The target was a putative pre-16S rRNA nuclease from Gemmataceae.

Target sequence: MTLPARGRLLGIDPGTVRIGLAVCDPDRIIASPHGTYERRSPDADAAFFRQLMKAEQIVGFVVGLPISLNDTEGPKAKESREFAMWLTAETGLPVAFSDERFTSSYAEDSLIAAGVRRDKRKGKRDRIAAQFILQAFLDVK

Starting nanobody, numbered sequentially: QVQLVESGGGLVQAGGSLRLSCAASGFTSRDYMVAWYRQAPGKEREWVAAILTESGTTKYADSVKGRFTISRDNAKNTVYLQMNSLKPEDTAVYYCYVTEFGPYWGQGTQVTVSA

A model of the two together, with the target as the first chain:
């Protein structure tokens, strides 16, 4: 194993317009929402991620992968893989994927368990989707 | 379970060539990203190259463009890094990294380039 033994990961909910962001603690136990980023040009986006990785001491990324059991070749899955390759090329950091189907279920269940009202859950889900992408990754052994 | 076996490292004189291999098994998807990283003594780990295995799309770090080529043999489930025109600055432990649903790293293979 050549990854740092510890270090913060950045969870990413990739979108064409907005990118959801989450970070975890250095011991990789708990993911927390970080914010959103509105996409601009590829160069501006790369600068943003380079600045963010330094500011938050990120050692790797976790990107959501929207696949189904019957079709892993969907256009959105291909876009996520290309985003991950671009991110590695621009930052030099490793990227892993997290299955978005599990993160959608976890996000809703977690908001319900926390007592978040239904009307507030819809508004908050976009901001925490990256959190659940990252948390699902941290929970997989 | 995912298994990665790296090979092909060694000692070579400047200007020479080596080919690294990363044999991967245990994946259930045909399209995944394989990347090579390297770490020289006392330095941070540096990304070198990556390939998407189904599309064949590749990217390279500026320091290796034109000298290194990443490729894949899908029948053997193996990714190669052909390293030409090697320089002493290329001396490092080279790691294979495979992404699907979790980071999978190899143990690394040493490349030493003598002047």
């Amino acid at each position: 194993m050549t990854l740092p033994a510890r270090g913060r990961l950045l969870g990413i909910d990739p979108g064409t317009v907005r990118i959801g962001l989450a970070v975890c603690d250095p011991d990789r136990i708990i993911a927390s929402p970080h914010g959103t980023y509105e996409r601009r040009s590829p160069d501006a986006d790369a600068a943003f991620f380079r600045q963010l990785m330094k500011a938050e001491q990120i050692v790797g990324f976790v990107v959501g992968l929207p696949i189904s059991l019957n079709d892993t070749e969907g256009p959105k899955a291909k876009e996520s893989r290309e985003f991950a390759m671009w991110l590695t090329a621009e930052t030099g950091l490793p990227v892993a994927f997290s299955d978005e189907r599990f993160t959608s279920s976890y996000a809703e269940d977690s908001l319900i368990a926390a007592g978040v009202r239904r009307d507030k859950r819809k508004g908050k889900r976009d901001r925490i989707a990256a959190q659940f992408i990252l948390q699902a990754f941290l929970d997989v052994k | 379970q995912v298994q990665l076996v790296e090979s092909g490292g060694g000692l070579v004189q400047a200007g020479g060539s080596l080919r690294l291999s990363c044999a991967a098994s245990g994946f259930t998807s045909r399209d995944y990203m394989v990347a090579w990283y390297r770490q020289a003594p006392g330095k941070e780990r540096e990304w070198v190259a990556a390939i998407l295995t189904e599309s064949g799309t590749t990217k390279y770090a500026d320091s290796v463009k034109g000298r290194f080529t990443i490729s894949r043999d899908n029948a053997k489930n193996t990714v190669y890094l052909q390293m030409n025109s090697l320089k002493p600055e290329d001396t490092a432990v080279y790691y294979c990294y495979v992404t699907e649903f979790g980071p999978y790293w190899g143990q690394g293979t040493q490349v030493t380039v003598s002047a």

All structures and binding effects described here were computed rather than measured.

## Step 1: Met33

Phenylalanine in place of Met33, in the binder's CDR1, was predicted to enhance affinity and was kept. Methionine had touched only the target's Met85, whereas the ring also reached Ala84 and Thr88. A flat, nonpolar side chain probably covered this helical surface better.

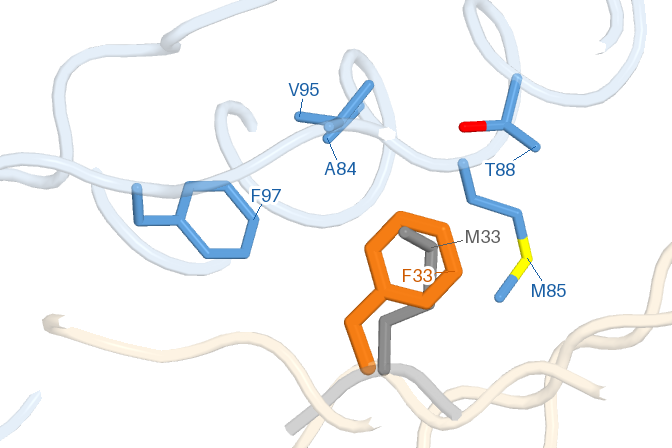
Phenylalanine (new, orange) in place of Met33 (old, gray), with target Ala84, Met85 and Thr88 in blue. Dashes in these pictures mark polar contacts in a single prediction; only those that persist from model to model count as bonds in the text.

## Step 2: Thr99

With tryptophan in place of Thr99, in CDR3, predicted affinity fell far below the running best. Threonine had rested against target Phe97 and hydrogen-bonded to the backbone of Val95. The variant could not be placed reliably, perhaps because the bulky indole had no room.

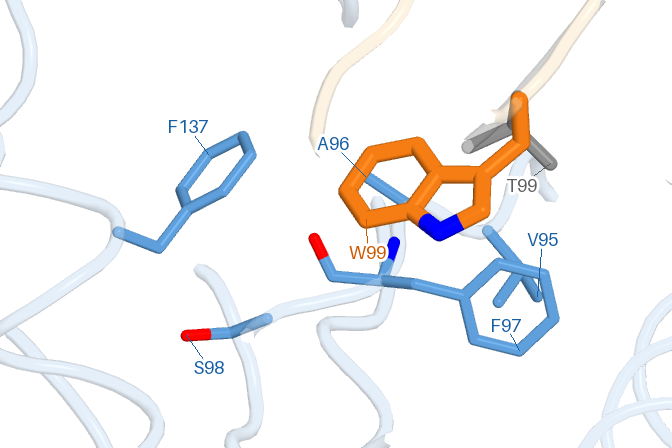
Tryptophan in place of Thr99, overlaid on the earlier pose beside target Val95, Ala96 and Phe97.

## Step 3: Glu100

There was reason to expect stronger binding from arginine in place of Glu100, in CDR3, and this mutation was carried forward. Glutamate had made a backbone hydrogen bond with target Phe97. Arginine instead formed salt bridges to target Asp71 and Glu73, although it lay near the similarly charged Arg81. Removing a negative charge near that acidic loop may have mattered more than the bridges themselves.

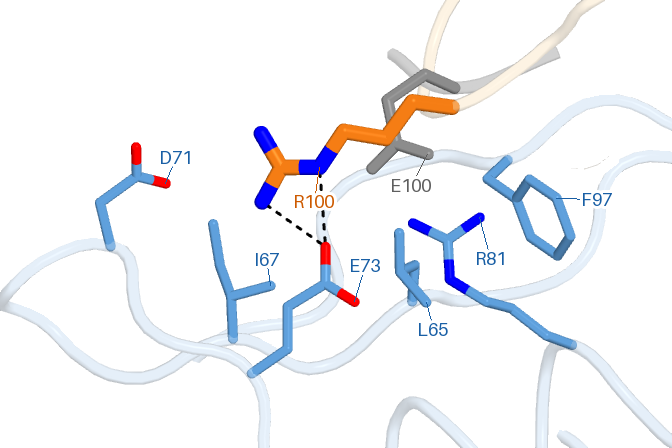
Arginine in place of Glu100, with target Asp71, Glu73, Arg81 and Phe97.

## Step 4: Gly102

In silico, leucine in place of Gly102, in CDR3, improved affinity, and it joined the running best. Glycine had made no consistent contact, while leucine lay against target Val140, plausibly extending the hydrophobic interface. Elsewhere, binder Ala50 picked up target Met85, and binder Lys59 lost target Trp86.

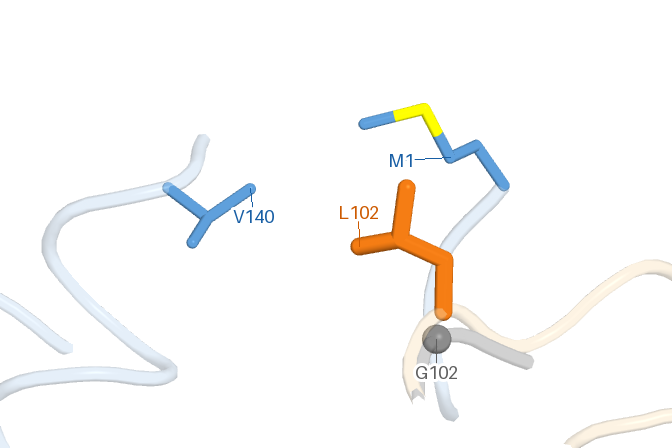
Leucine in place of Gly102, with target Met1 and Val140.

## Step 5: Pro103

Arginine in place of Pro103, in CDR3, was predicted to reduce affinity sharply. Proline had nestled against the target's Thr2, Leu3 and Phe137, and the variant gave no trustworthy complex. A flexible, charged side chain probably suited this largely nonpolar patch less than a rigid ring did.

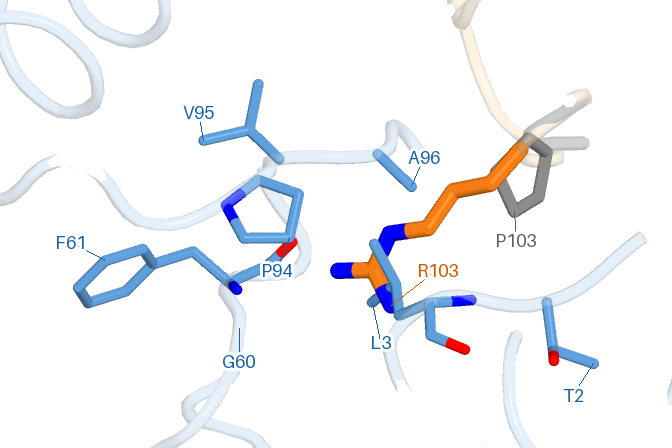
Arginine in place of Pro103, overlaid on the earlier pose beside target Thr2, Leu3 and Ala96.

## Step 6: Ile51

With asparagine in place of Ile51, in CDR2, computed affinity dropped steeply. Isoleucine had only grazed target Met85, yet the variant's position became uncertain. The contacts did not explain this, though isoleucine may have supported the nanobody's own fold.

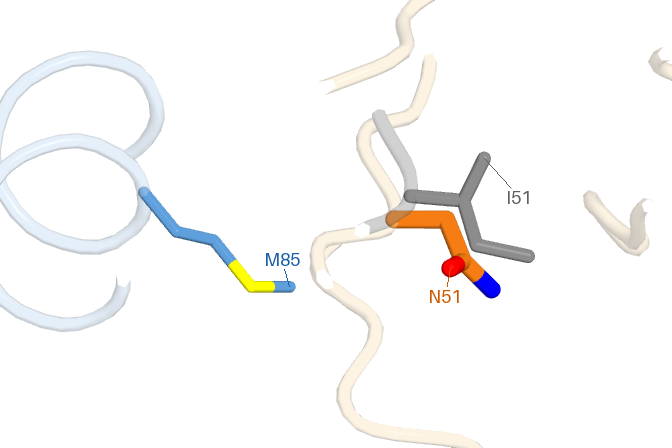
Asparagine in place of Ile51, with target Met85.

## Step 7: Phe33

Much weaker binding was expected from tyrosine in place of Phe33, in CDR1. In the running best, phenylalanine touched target Ala84, Met85, Thr88, Val95 and Phe97. Tyrosine gained a hydrogen bond to Thr88 but lost Ala84 and Phe97, while binder Thr57 lost its hydrogen bond to target Glu82. The added hydroxyl apparently disturbed a close, mostly nonpolar fit.

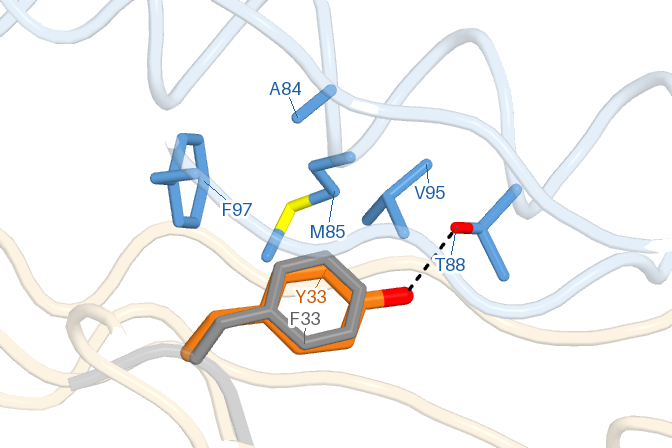
Tyrosine in place of Phe33, with target Ala84, Met85, Thr88 and Phe97.

## Step 8: Phe33

In silico, tryptophan in place of Phe33 caused a large decline in affinity. Phenylalanine had spanned the target's helix and neighboring strand, but the larger ring yielded no dependable arrangement. Size, as well as polarity, seemed to limit what fitted here.

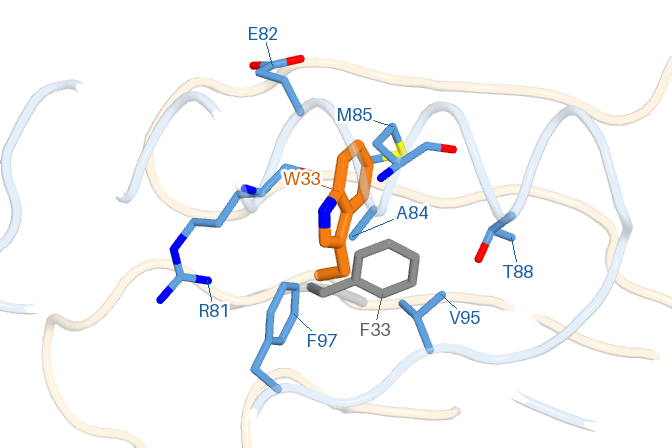
Tryptophan in place of Phe33, overlaid on the earlier pose beside target Ala84, Met85 and Phe97.

## Step 9: Ala50

Proline in place of Ala50, in CDR2, was predicted to cut affinity severely. Alanine had sat against target Met85, whereas the variant had no well-defined binding mode. Proline restricts the backbone and lacks an amide hydrogen, so it may have distorted this part of the binder.

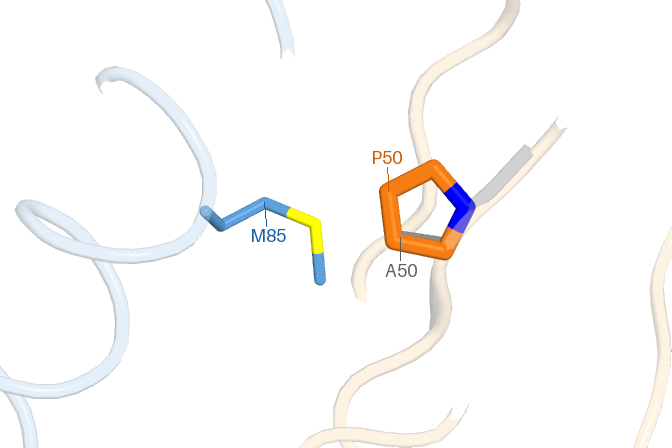
Proline in place of Ala50, overlaid on the earlier pose beside target Met85.

## Step 10: Arg100

With histidine in place of Arg100, in CDR3, modelled affinity roughly matched the running best, so arginine stayed. Salt bridges to target Asp71 and Glu73 gave way to hydrogen bonds with Glu73 and Arg81. A full positive charge therefore appeared unnecessary.

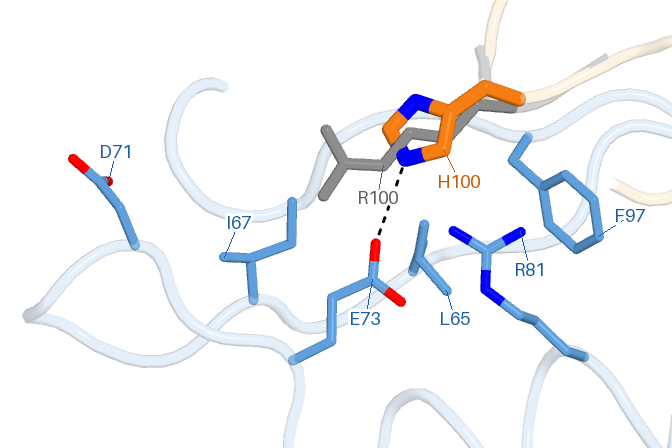
Histidine in place of Arg100, with target Asp71, Glu73 and Arg81.

## Step 11: Thr99

There was reason to expect far weaker binding from lysine in place of Thr99, in CDR3. Threonine had lain against target Phe97, and lysine left the docking unresolved. A long side chain with a charge to bury was probably hard to accommodate against that strand.

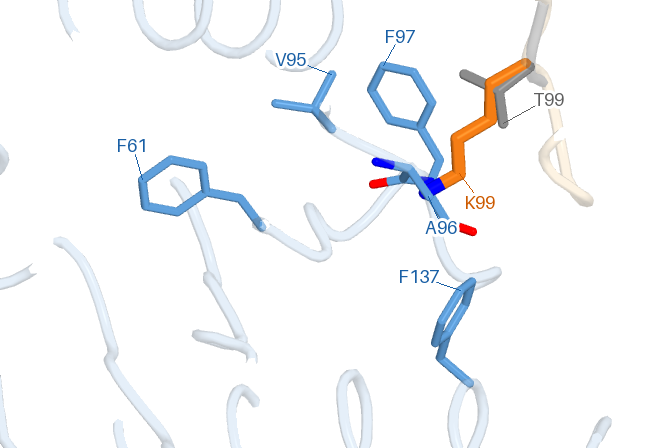
Lysine in place of Thr99, overlaid on the earlier pose beside target Val95, Phe97 and Phe137.

## Step 12: Thr99

In silico, glycine in place of Thr99 left affinity far below the running best. Threonine's packing against target Phe97 dwindled to a faint touch on Val95 and Phe97. Despite some gains elsewhere, binder Phe33 lost target Val95, and binder Thr57 lost target Glu82. Removing the side chain may have left a gap or loosened CDR3.

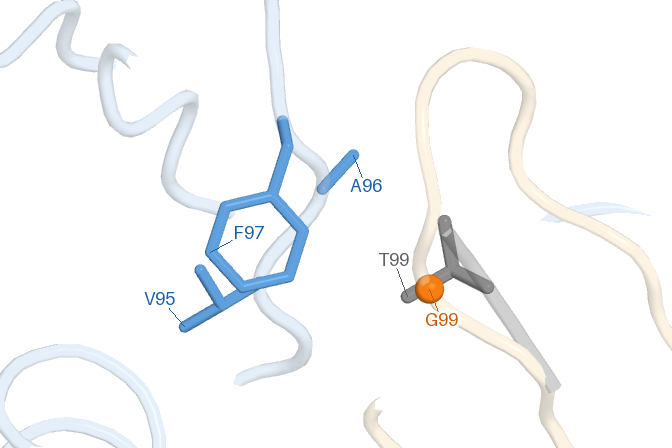
Glycine in place of Thr99, with target Val95, Ala96 and Phe97.

## Step 13: Lys59

Histidine in place of Lys59, in CDR2, was predicted to reduce affinity. Both side chains touched target Met85 and Ala89, and binder Phe101 even gained a backbone hydrogen bond with target Phe97. The contacts thus left the decline unexplained.

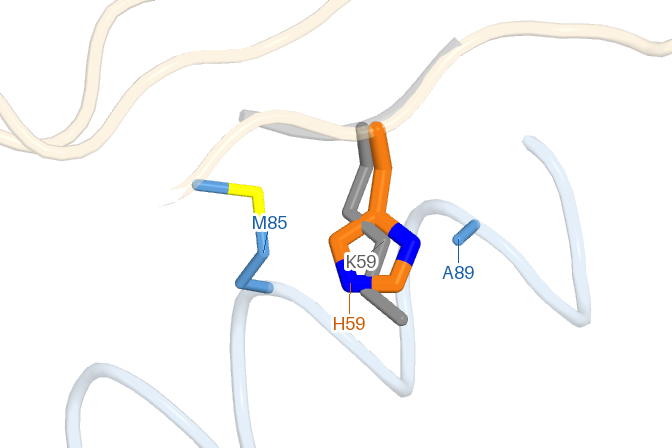
Histidine in place of Lys59, with target Met85 and Ala89.

## Step 14: Lys59

With glutamine in place of Lys59, computed affinity decreased relative to the running best. The contacts with target Met85 and Ala89 again survived and offered no explanation. Lysine's length or charge may have contributed something that neither replacement supplied.

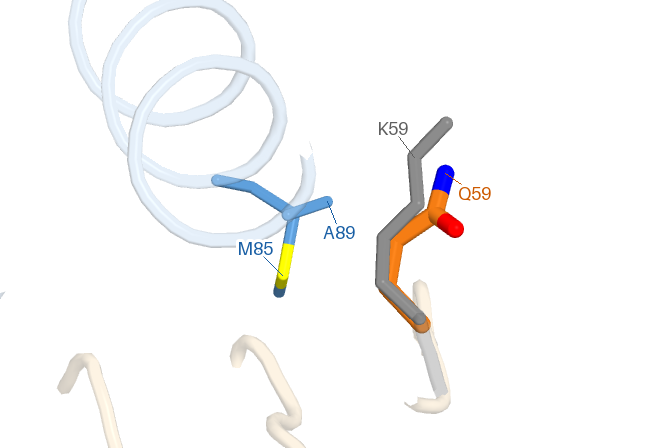
Glutamine in place of Lys59, with target Met85 and Ala89.

## Step 15: Thr99

Tyrosine in place of Thr99, in CDR3, was expected to weaken binding greatly. Threonine had fitted against target Phe97, but no convincing complex emerged with the ring. Together with tryptophan, lysine and glycine, this suggested a tight space that still needed filling.

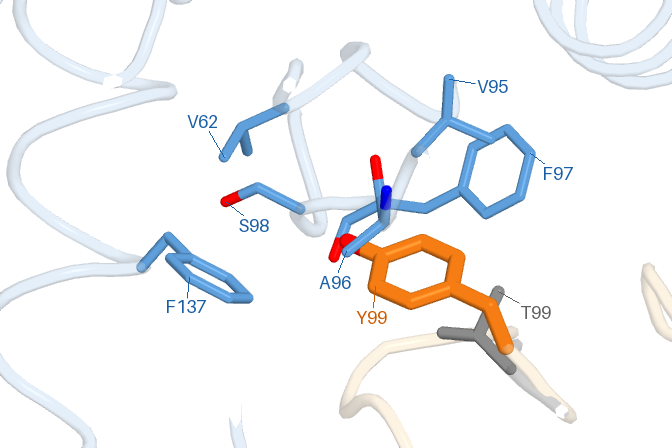
Tyrosine in place of Thr99, overlaid on the earlier pose beside target Val95, Phe97 and Phe137.

## Step 16: Arg100

In silico, valine in place of Arg100, in CDR3, was about on par with the running best in affinity, and arginine remained. Valine gave up the salt bridges and merely brushed target Leu65, Arg81 and Phe97, while binder Phe101 gained a backbone hydrogen bond to Phe97. This supported the inference that the earlier gain came mainly from removing glutamate.

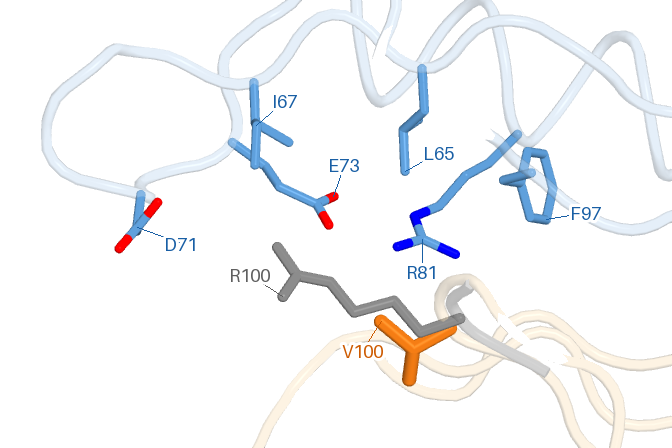
Valine in place of Arg100, with target Leu65, Asp71, Glu73, Arg81 and Phe97.

## The design and its target

The overall best design carried phenylalanine in place of Met33, arginine in place of Glu100 and leucine in place of Gly102. It was predicted to bind far better than the starting nanobody, with a confidently modelled interface.

Final sequence: QVQLVESGGGLVQAGGSLRLSCAASGFTSRDYFVAWYRQAPGKEREWVAAILTESGTTKYADSVKGRFTISRDNAKNTVYLQMNSLKPEDTAVYYCYVTRFLPYWGQGTQVTVSA

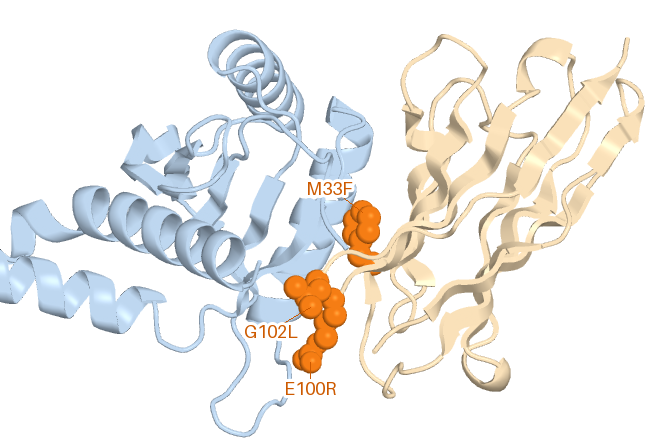
The final complex, with the target pale blue, the binder pale orange and the mutated side chains as orange spheres.

The predictions favored broad, largely hydrophobic coverage of the target's helix around Met85 and its strand around Phe97. Binder Phe33, Trp47, Ala50, Leu52 and Lys59 covered the helix, while Tyr97, Thr99 and Phe101 lined the strand. Binder Leu102 and Pro103 extended the surface to target Val140 and Phe137.

Among the residues tried, the models preferred phenylalanine's plain ring at binder position 33, compact threonine at 99, nonpolar leucine at 102 and lysine at 59. Position 100 accepted arginine, histidine or valine, with the acidic glutamate best avoided. They disfavored a larger or more polar ring at 33, either bulk or glycine at 99, proline at 50, polar asparagine at 51, and charged arginine instead of proline at 103.